# Interface changes in a nanobody designed against TolA

The target is the cell envelope integrity protein TolA from Enterobacterales.

Target sequence: MRILIFVVLLLSGCAAPKHPRNHVNVPPPPVVTDLHSYIVGINYAITTQLFDADTYAGKTCDVRLDLDEKGQLTGLHVLTGDPSLCTAASDAVRNAKLPAPPSQEINKMLMHPVLHFAPEK

Starting nanobody: QLQLVETGGGLVKPGGSLRLSCVVSGFTFDDYIDAWVRQAPGKELEWVSSIDSSDGKTYYEDSVKGRFTISTDNAKNTLYLQMSSLKPEDTAVYYCARIEILVGRPPNGNLHWGQGTQVTVSS

Modelled complex:
């Protein structure tokens, strides 16, 4: 039984052991202190909620978010992309714990960020 | 790499007008936010205006609404800020920025700045 499960996982071509659909264990993002680290923090929060991302390799989805003054999600708009990836991307955004903006000025710059989802193998 | 170059700054009297330009060159993704940001002497960066590449939706800081207009000319890869009814408080270095967020890969963020152009509003 264990040997067959291990062989099946290897034969399926999975890049990492993502079953049974557990969260990827990644290092925490940098401390958010400026615009760049805020952008990376948003990306980290969403990417860690995009399960089995490598199964979407070669597909894209573009999504616009509306964020409030605390950086919390208030709207989500799928612009274009692959239907299956866009569903997964929307779910990842809704489940993400988005970082607080490090200042009011940075919040204002990114109240309506456009996200380009393009996962790789 | 992506480069942004601002032009059009200068000295102008209160009530005057200027148009800033930001020429963008290099490769970019289709979806991004372009922004104008300014920094007065001894002050922090202040967001001025943004435009969404996907639908052309524009956003303005309250103190510039009705006086400033952000726009683009995609054929020329150029971002504009038309400034009118200028006040001494608008004196600053103005920067353009492009923000691209690529998700579903190792976390990163693409942020590109120009070198800035000086706007001075003085009698």
């Amino acid at each position: 039984m264990r040997i067959l499960i291990f062989v099946v996982l290897l034969l399926s071509g999975c890049a990492a052991p993502k079953h049974p659909r557990n969260h990827v264990n990644v290092p925490p993002p940098p401390v958010v202190t400026d615009l760049h680290s805020y952008i990376v923090g948003i990306n980290y929060a969403i990417t860690t909620q995009l399960f089995d991302a490598d199964t979407y390799a070669g597909k894209t989805c573009d999504v616009r978010l509306d964020l409030d003054e605390k950086g919390q999600l208030t709207g989500l708009h799928v612009l274009t992309g692959d239907p299956s990836l866009c569903t997964a991307a929307s779910d990842a955004v809704r489940n993400a714990k988005l970082p607080a903006p490090p200042s009011q000025e940075i919040n204002k710059m990114l109240m309506h960020p456009v996200l380009h989802f393009a996962p790789e193998k | 790499q992506l480069q942004l170059v601002e032009t059009g700054g200068g000295l102008v009297k209160p009530g005057g007008s200027l148009r800033l330009s930001c020429v963008v060159s290099g490769f970019t993704f289709d979806d991004y936010i372009d922004a104008w940001v300014r920094q007065a002497p001894g002050k922090e960066l202040e967001w001025v205006s943004s435009i969404d590449s996907s639908d052309g939706k524009t956003y303005y800081e309250d103190s510039v609404k009705g006086r400033f207009t952000i726009s683009t000319d995609n054929a020329k890869n150029t971002l504009y800020l038309q400034m009118s009814s200028l006040k001494p408080e608008d004196t600053a270095v103005y920067y353009c920025a492009r923000i691209e967020i690529l998700v579903g890969r190792p976390p990163n963020g693409n942020l590109h700045w120009g070198q800035g152009t000086q706007v001075t509003v003085s009698s």

All structures and binding effects described here are computed predictions, not experimental findings.

## CDR2 and CDR3

Trial 1 changes the nanobody by D55E and I101D, and ranks far worse than the starting design. Originally, D55 forms a salt bridge with target R64, while I101 lies against target I39 and L115 and pairs backbones with target H116. The variant cannot be placed reliably. Burying a charge among nonpolar side chains is a plausible cause, although neither change is tested alone.

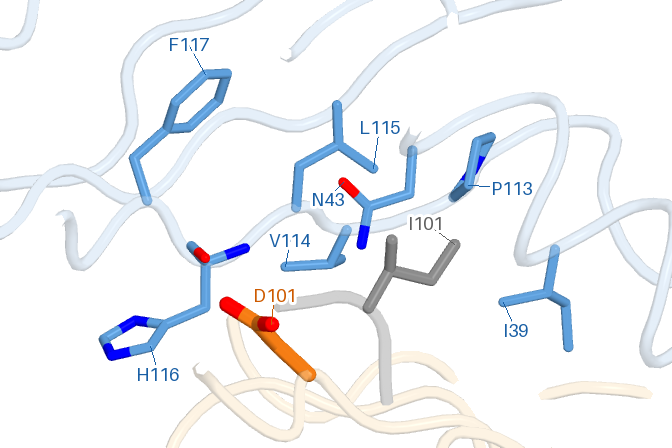
I101D, with the variant laid onto the earlier pose, showing the old side chain in gray, the new in orange, and target residues including I39, L115 and H116 in blue. Dashes in these pictures mark polar contacts in a single prediction; the text follows the consensus of the predictions, so the two can differ.

Trial 2 combines D52S, L102D and G109F, and its predicted affinity is much lower. S52 gives up the salt bridge to target R64. D102 keeps a backbone hydrogen bond to target N43 but loses the leucine's packing against target H116, and binder R105 draws away from target A118. These losses may outweigh the new contact that F109 makes with target I39 and V40.

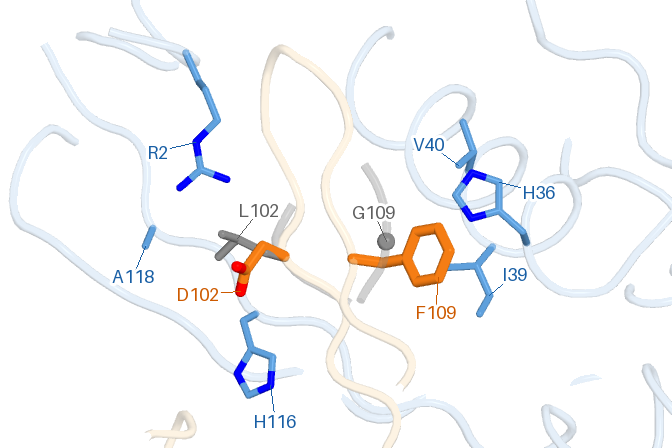
L102D and G109F near target I39, V40 and H116.

In trial 3, S50L and R105F are predicted to destabilize the complex greatly. In the current lead, still the starting design, S50 only grazes target M109, and R105 bonds to the backbone of target A118 and forms a salt bridge with target E120. Leucine needs more room and phenylalanine has no polar group, but without a dependable pose the cause is unresolved.

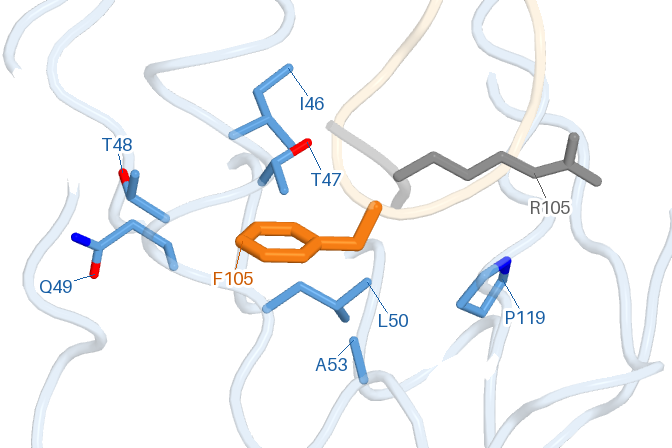
R105F, with the variant laid onto the earlier pose, near target I46, T47 and P119.

Trial 4, I101M with L102S, comes out far behind in the prediction. It puts a flexible side chain where branched I101 meets target I39 and L115, and a small polar one where L102 meets target H116. Poorer nonpolar packing is possible, but the binding mode is again too uncertain to show it.

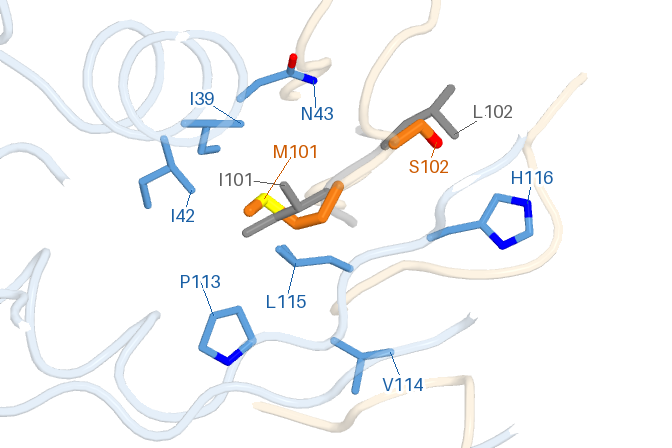
I101M and L102S near target I39, L115 and H116.

With L102I and G109P, trial 5 ranks better, and both changes are carried forward. I102 only brushes target N43, H116 and A118, where leucine made firmer contacts, and P109 loses the glycine's faint touch on target H36. The contacts do not explain the gain. Proline might help by restricting the motion of CDR3.

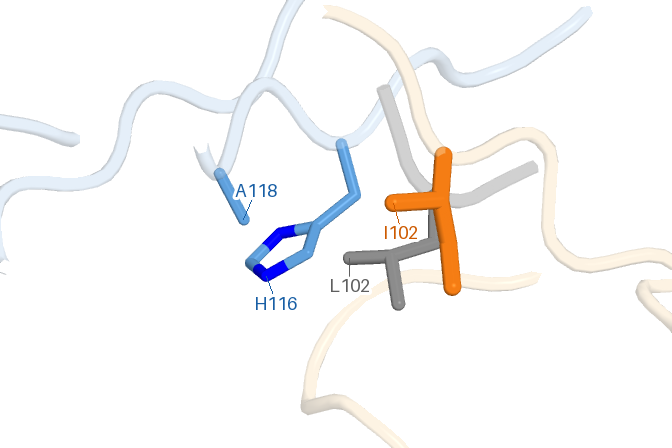
L102I beside target H116 and A118.

## The three CDRs along the target's strands and helix

Trial 6 introduces D31N and L111P, outperforms the current lead in silico and replaces it. In CDR1, D31 sat close to the like charge of target D62, whereas neutral N31 hydrogen-bonds to it and also meets target V114. In CDR3, P111 retains contact with target L35 and extends along the helix to H36 and I39. Binder G104 and N110 gain hydrogen bonds to target N43 and H36, respectively. Both reduced repulsion and a closer fit to the helix may contribute.

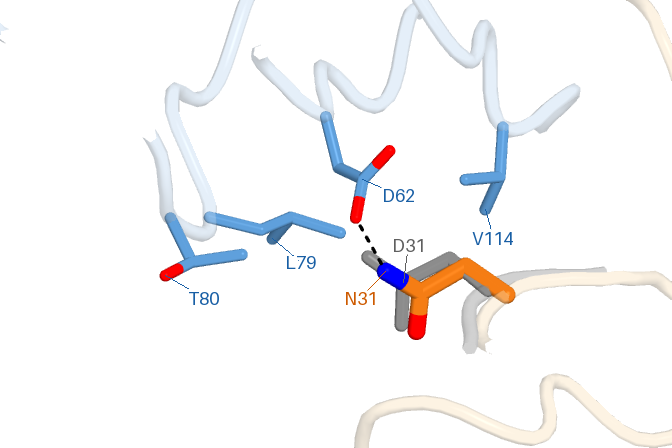
D31N near target D62, L79 and V114.

Predicted affinity is lower for trial 7, which makes the CDR2 changes D55T and Y59F. F59 rests against target H112 as the tyrosine did, but uncharged T55 scarcely reaches target R64. The missing salt bridge is a likely cost, though binder G104 also loses its bond to target N43.

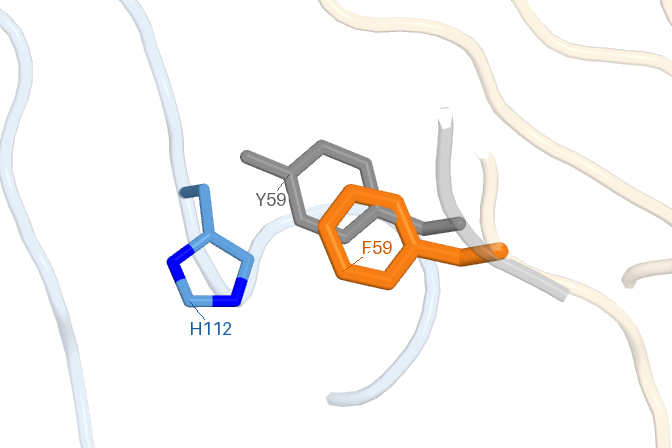
Y59F beside target H112.

Trial 8 places R105P, N108Y and P111K in CDR3 and underperforms by a wide margin in silico. The nanobody adopts a different pose. P105 lacks the salt bridge to target E120, position 108 moves from target I39 to S12 and N43, and K111 leaves the patch formed by target L35, H36 and I39. Lysine probably suits that largely nonpolar patch poorly, but any of these changes could redirect the loop.

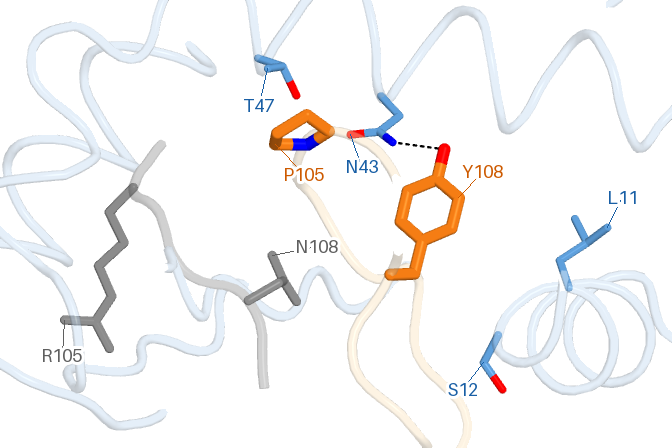
N108Y and R105P, with the old binder laid onto the new pose, near target S12, N43 and T47.

Trial 9, I102S with P109I, ranks worse. S102 preserves the backbone bond to target N43 that I102 makes in the current lead, and I109 adds one to target H36. Elsewhere, binder I101 loses target L110 and binder G104 loses its bond to target N43. The cost may therefore lie in the shape of the loop.

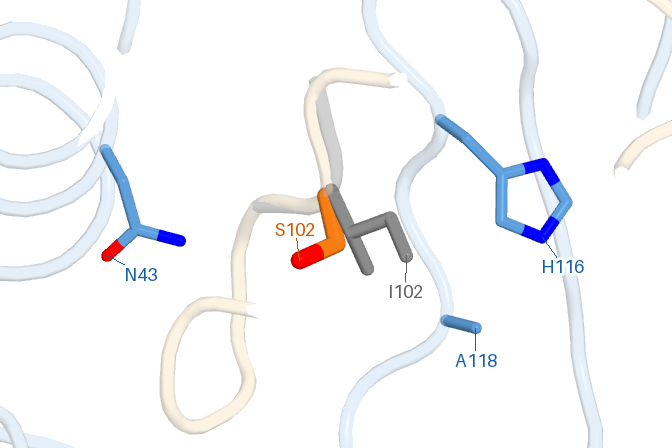
I102S near target N43, H116 and A118.

D52E, I102A and V103L put trial 10 behind in the prediction. E52 maintains the salt bridge to target R64, A102 keeps the backbone bond to target N43, and L103 still sits among target I46, L115 and F117. These local contacts offer no clear explanation, although binder I101 and G104 suffer the same losses as in trial 9.

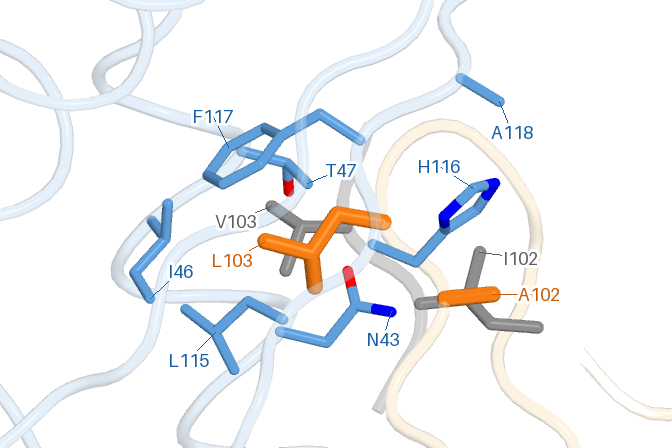
V103L and I102A near target N43, I46, L115 and F117.

Trial 11 pairs Y59D with P109L and is predicted to destabilize the complex. Lacking an aromatic ring, D59 no longer holds against target H112. L109 gains packing with target H36, but the pose shifts and neighboring binder N110 loses its hold on that histidine. Either the missing ring or the rearranged CDR3 could be responsible.

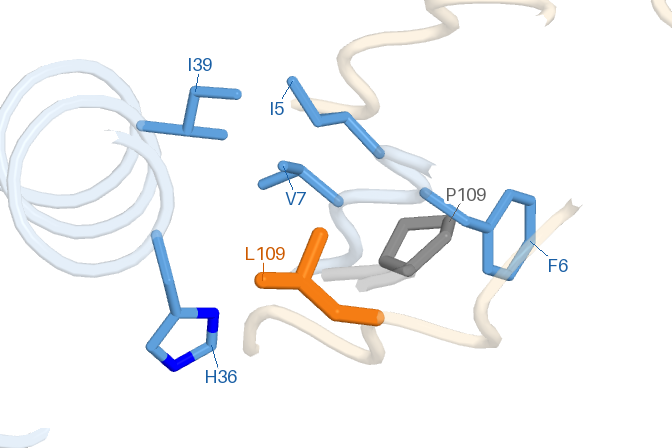
P109L near target H36 and I39.

## CDR3 between the helix and the C-terminal strand

Trial 12 tests I101N and P111D, and ranks far worse than the current lead, still that of trial 6. N101 keeps the backbone pairing with target H116 but loses the isoleucine's packing against target I39, L110 and L115. D111 comes off the target helix, and the pose shifts. The result suggests that backbone pairing is insufficient here without nonpolar side chains to support it.

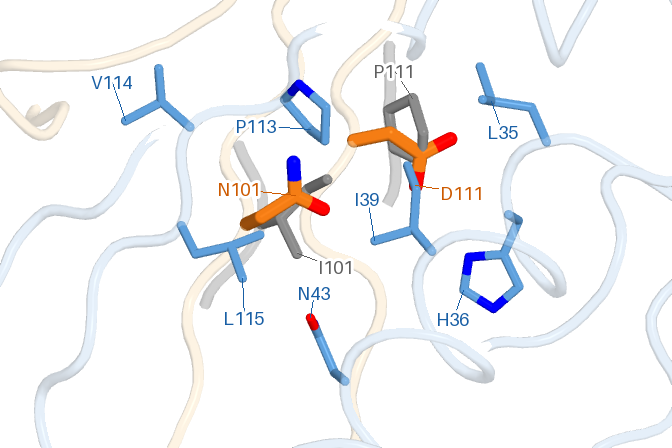
I101N and P111D near target L35, H36, I39 and L115.

Trial 13, carrying E100T, V103I and R105F, comes out far ahead in the prediction and becomes the current lead. E100 hardly engaged the target, whereas T100, a β-branched residue suited to strands, lies against target V114 and H116. I103 keeps the valine's packing with target I46, L115 and F117 and adds N43, while losing the backbone bond to target A118. F105 forfeits the salt bridge to target E120 and finds no stable partner, so that bridge appears dispensable here. Improved packing plausibly explains the gain, but no single change can be credited.

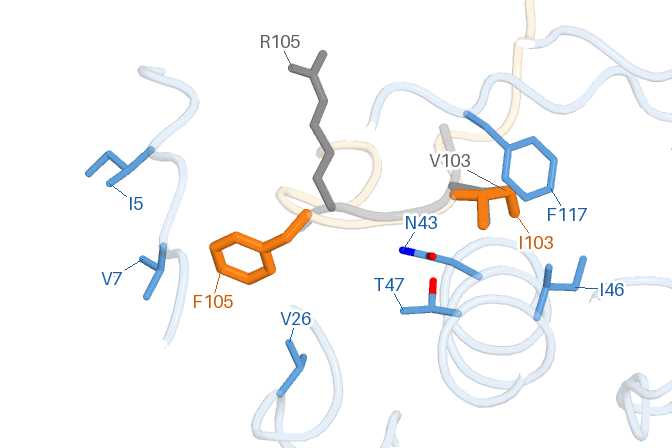
V103I and R105F near target N43, I46, T47 and F117.

For trial 14, with A97H, G104R and N110T, predicted affinity is much lower. H97 gains contact with target M109 and R104 forms a salt bridge with target E120. However, position 104 loses its backbone bond to target T47, T110 nearly releases target H36, and binder N108 loses target H36 and I39. The new contacts apparently fail to compensate for a looser fit along the helix.

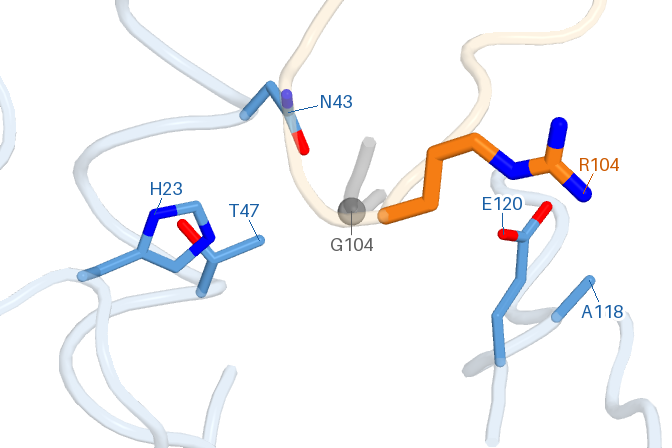
G104R near target N43, T47 and E120.

Trial 15 makes T100R, I102L and G104A, and strongly underperforms in silico. R100 reaches target D62 with a salt bridge but leaves target V114. L102 trades its backbone bond to target N43 for packing with target H116, A104 loses the bond to target T47, and the pose shifts. Both replacements of G104 lose that bond, suggesting that the loop needs glycine's small size or backbone freedom, though neither is tested alone.

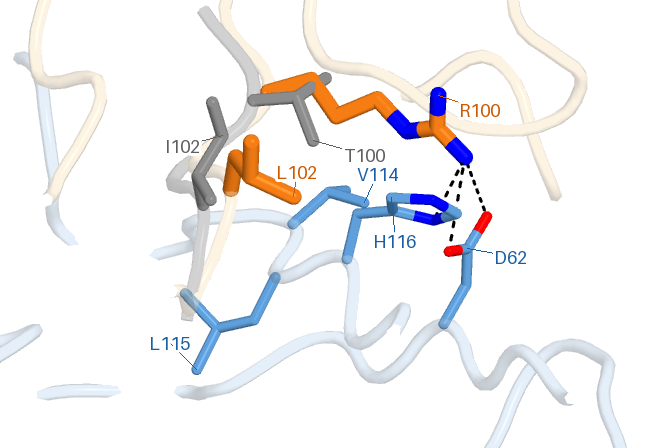
T100R and I102L near target D62, V114 and H116.

## The whole interface

The best design is that of trial 13, which ranks far better than the start and has a confidently predicted interface. It carries D31N, E100T, L102I, V103I, R105F, G109P and L111P.

Final nanobody: QLQLVETGGGLVKPGGSLRLSCVVSGFTFDNYIDAWVRQAPGKELEWVSSIDSSDGKTYYEDSVKGRFTISTDNAKNTLYLQMSSLKPEDTAVYYCARITIIIGFPPNPNPHWGQGTQVTVSS

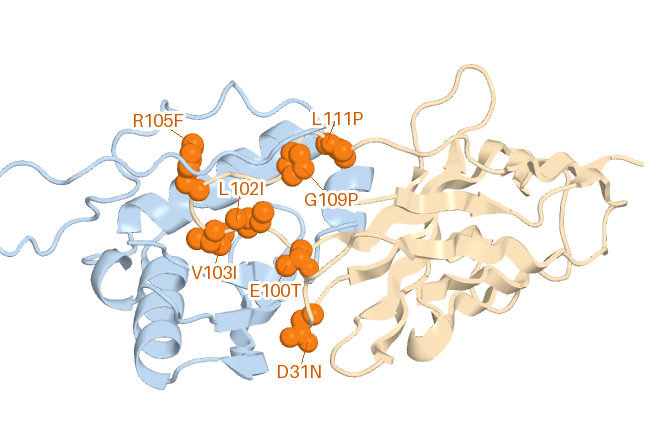
The final complex, with the target in pale blue, the binder in pale orange and side chains that differ from the start as orange spheres.

Because the changes come in groups, preferences at single positions are inferred. The predictions favor a CDR3 that pairs backbones with target V114 and H116 while packing branched side chains around them: T100 on target V114 and H116, I101 on target I39, I42 and L115, and I103 on target I46, L115 and F117. Along the helix, they favor glycine at binder 104 for bonding to target N43 and T47, asparagines at binder 108 and 110 beside target H36, and nonpolar binder P111 and W113 against target L35. Binder I102 and P109 may help shape this loop.

Outside CDR3, the favored binder has neutral, polar N31 facing target D62, acidic residues at 52 and 55 facing target R64, and an aromatic ring at 59 on target H112. Framework W47, never varied, covers target K108 and M109.

The predictions disfavor designs with polar residues at binder 101, charges at 111 or a side chain at 104, and those that gain a salt bridge at the expense of CDR3's fit against the helix.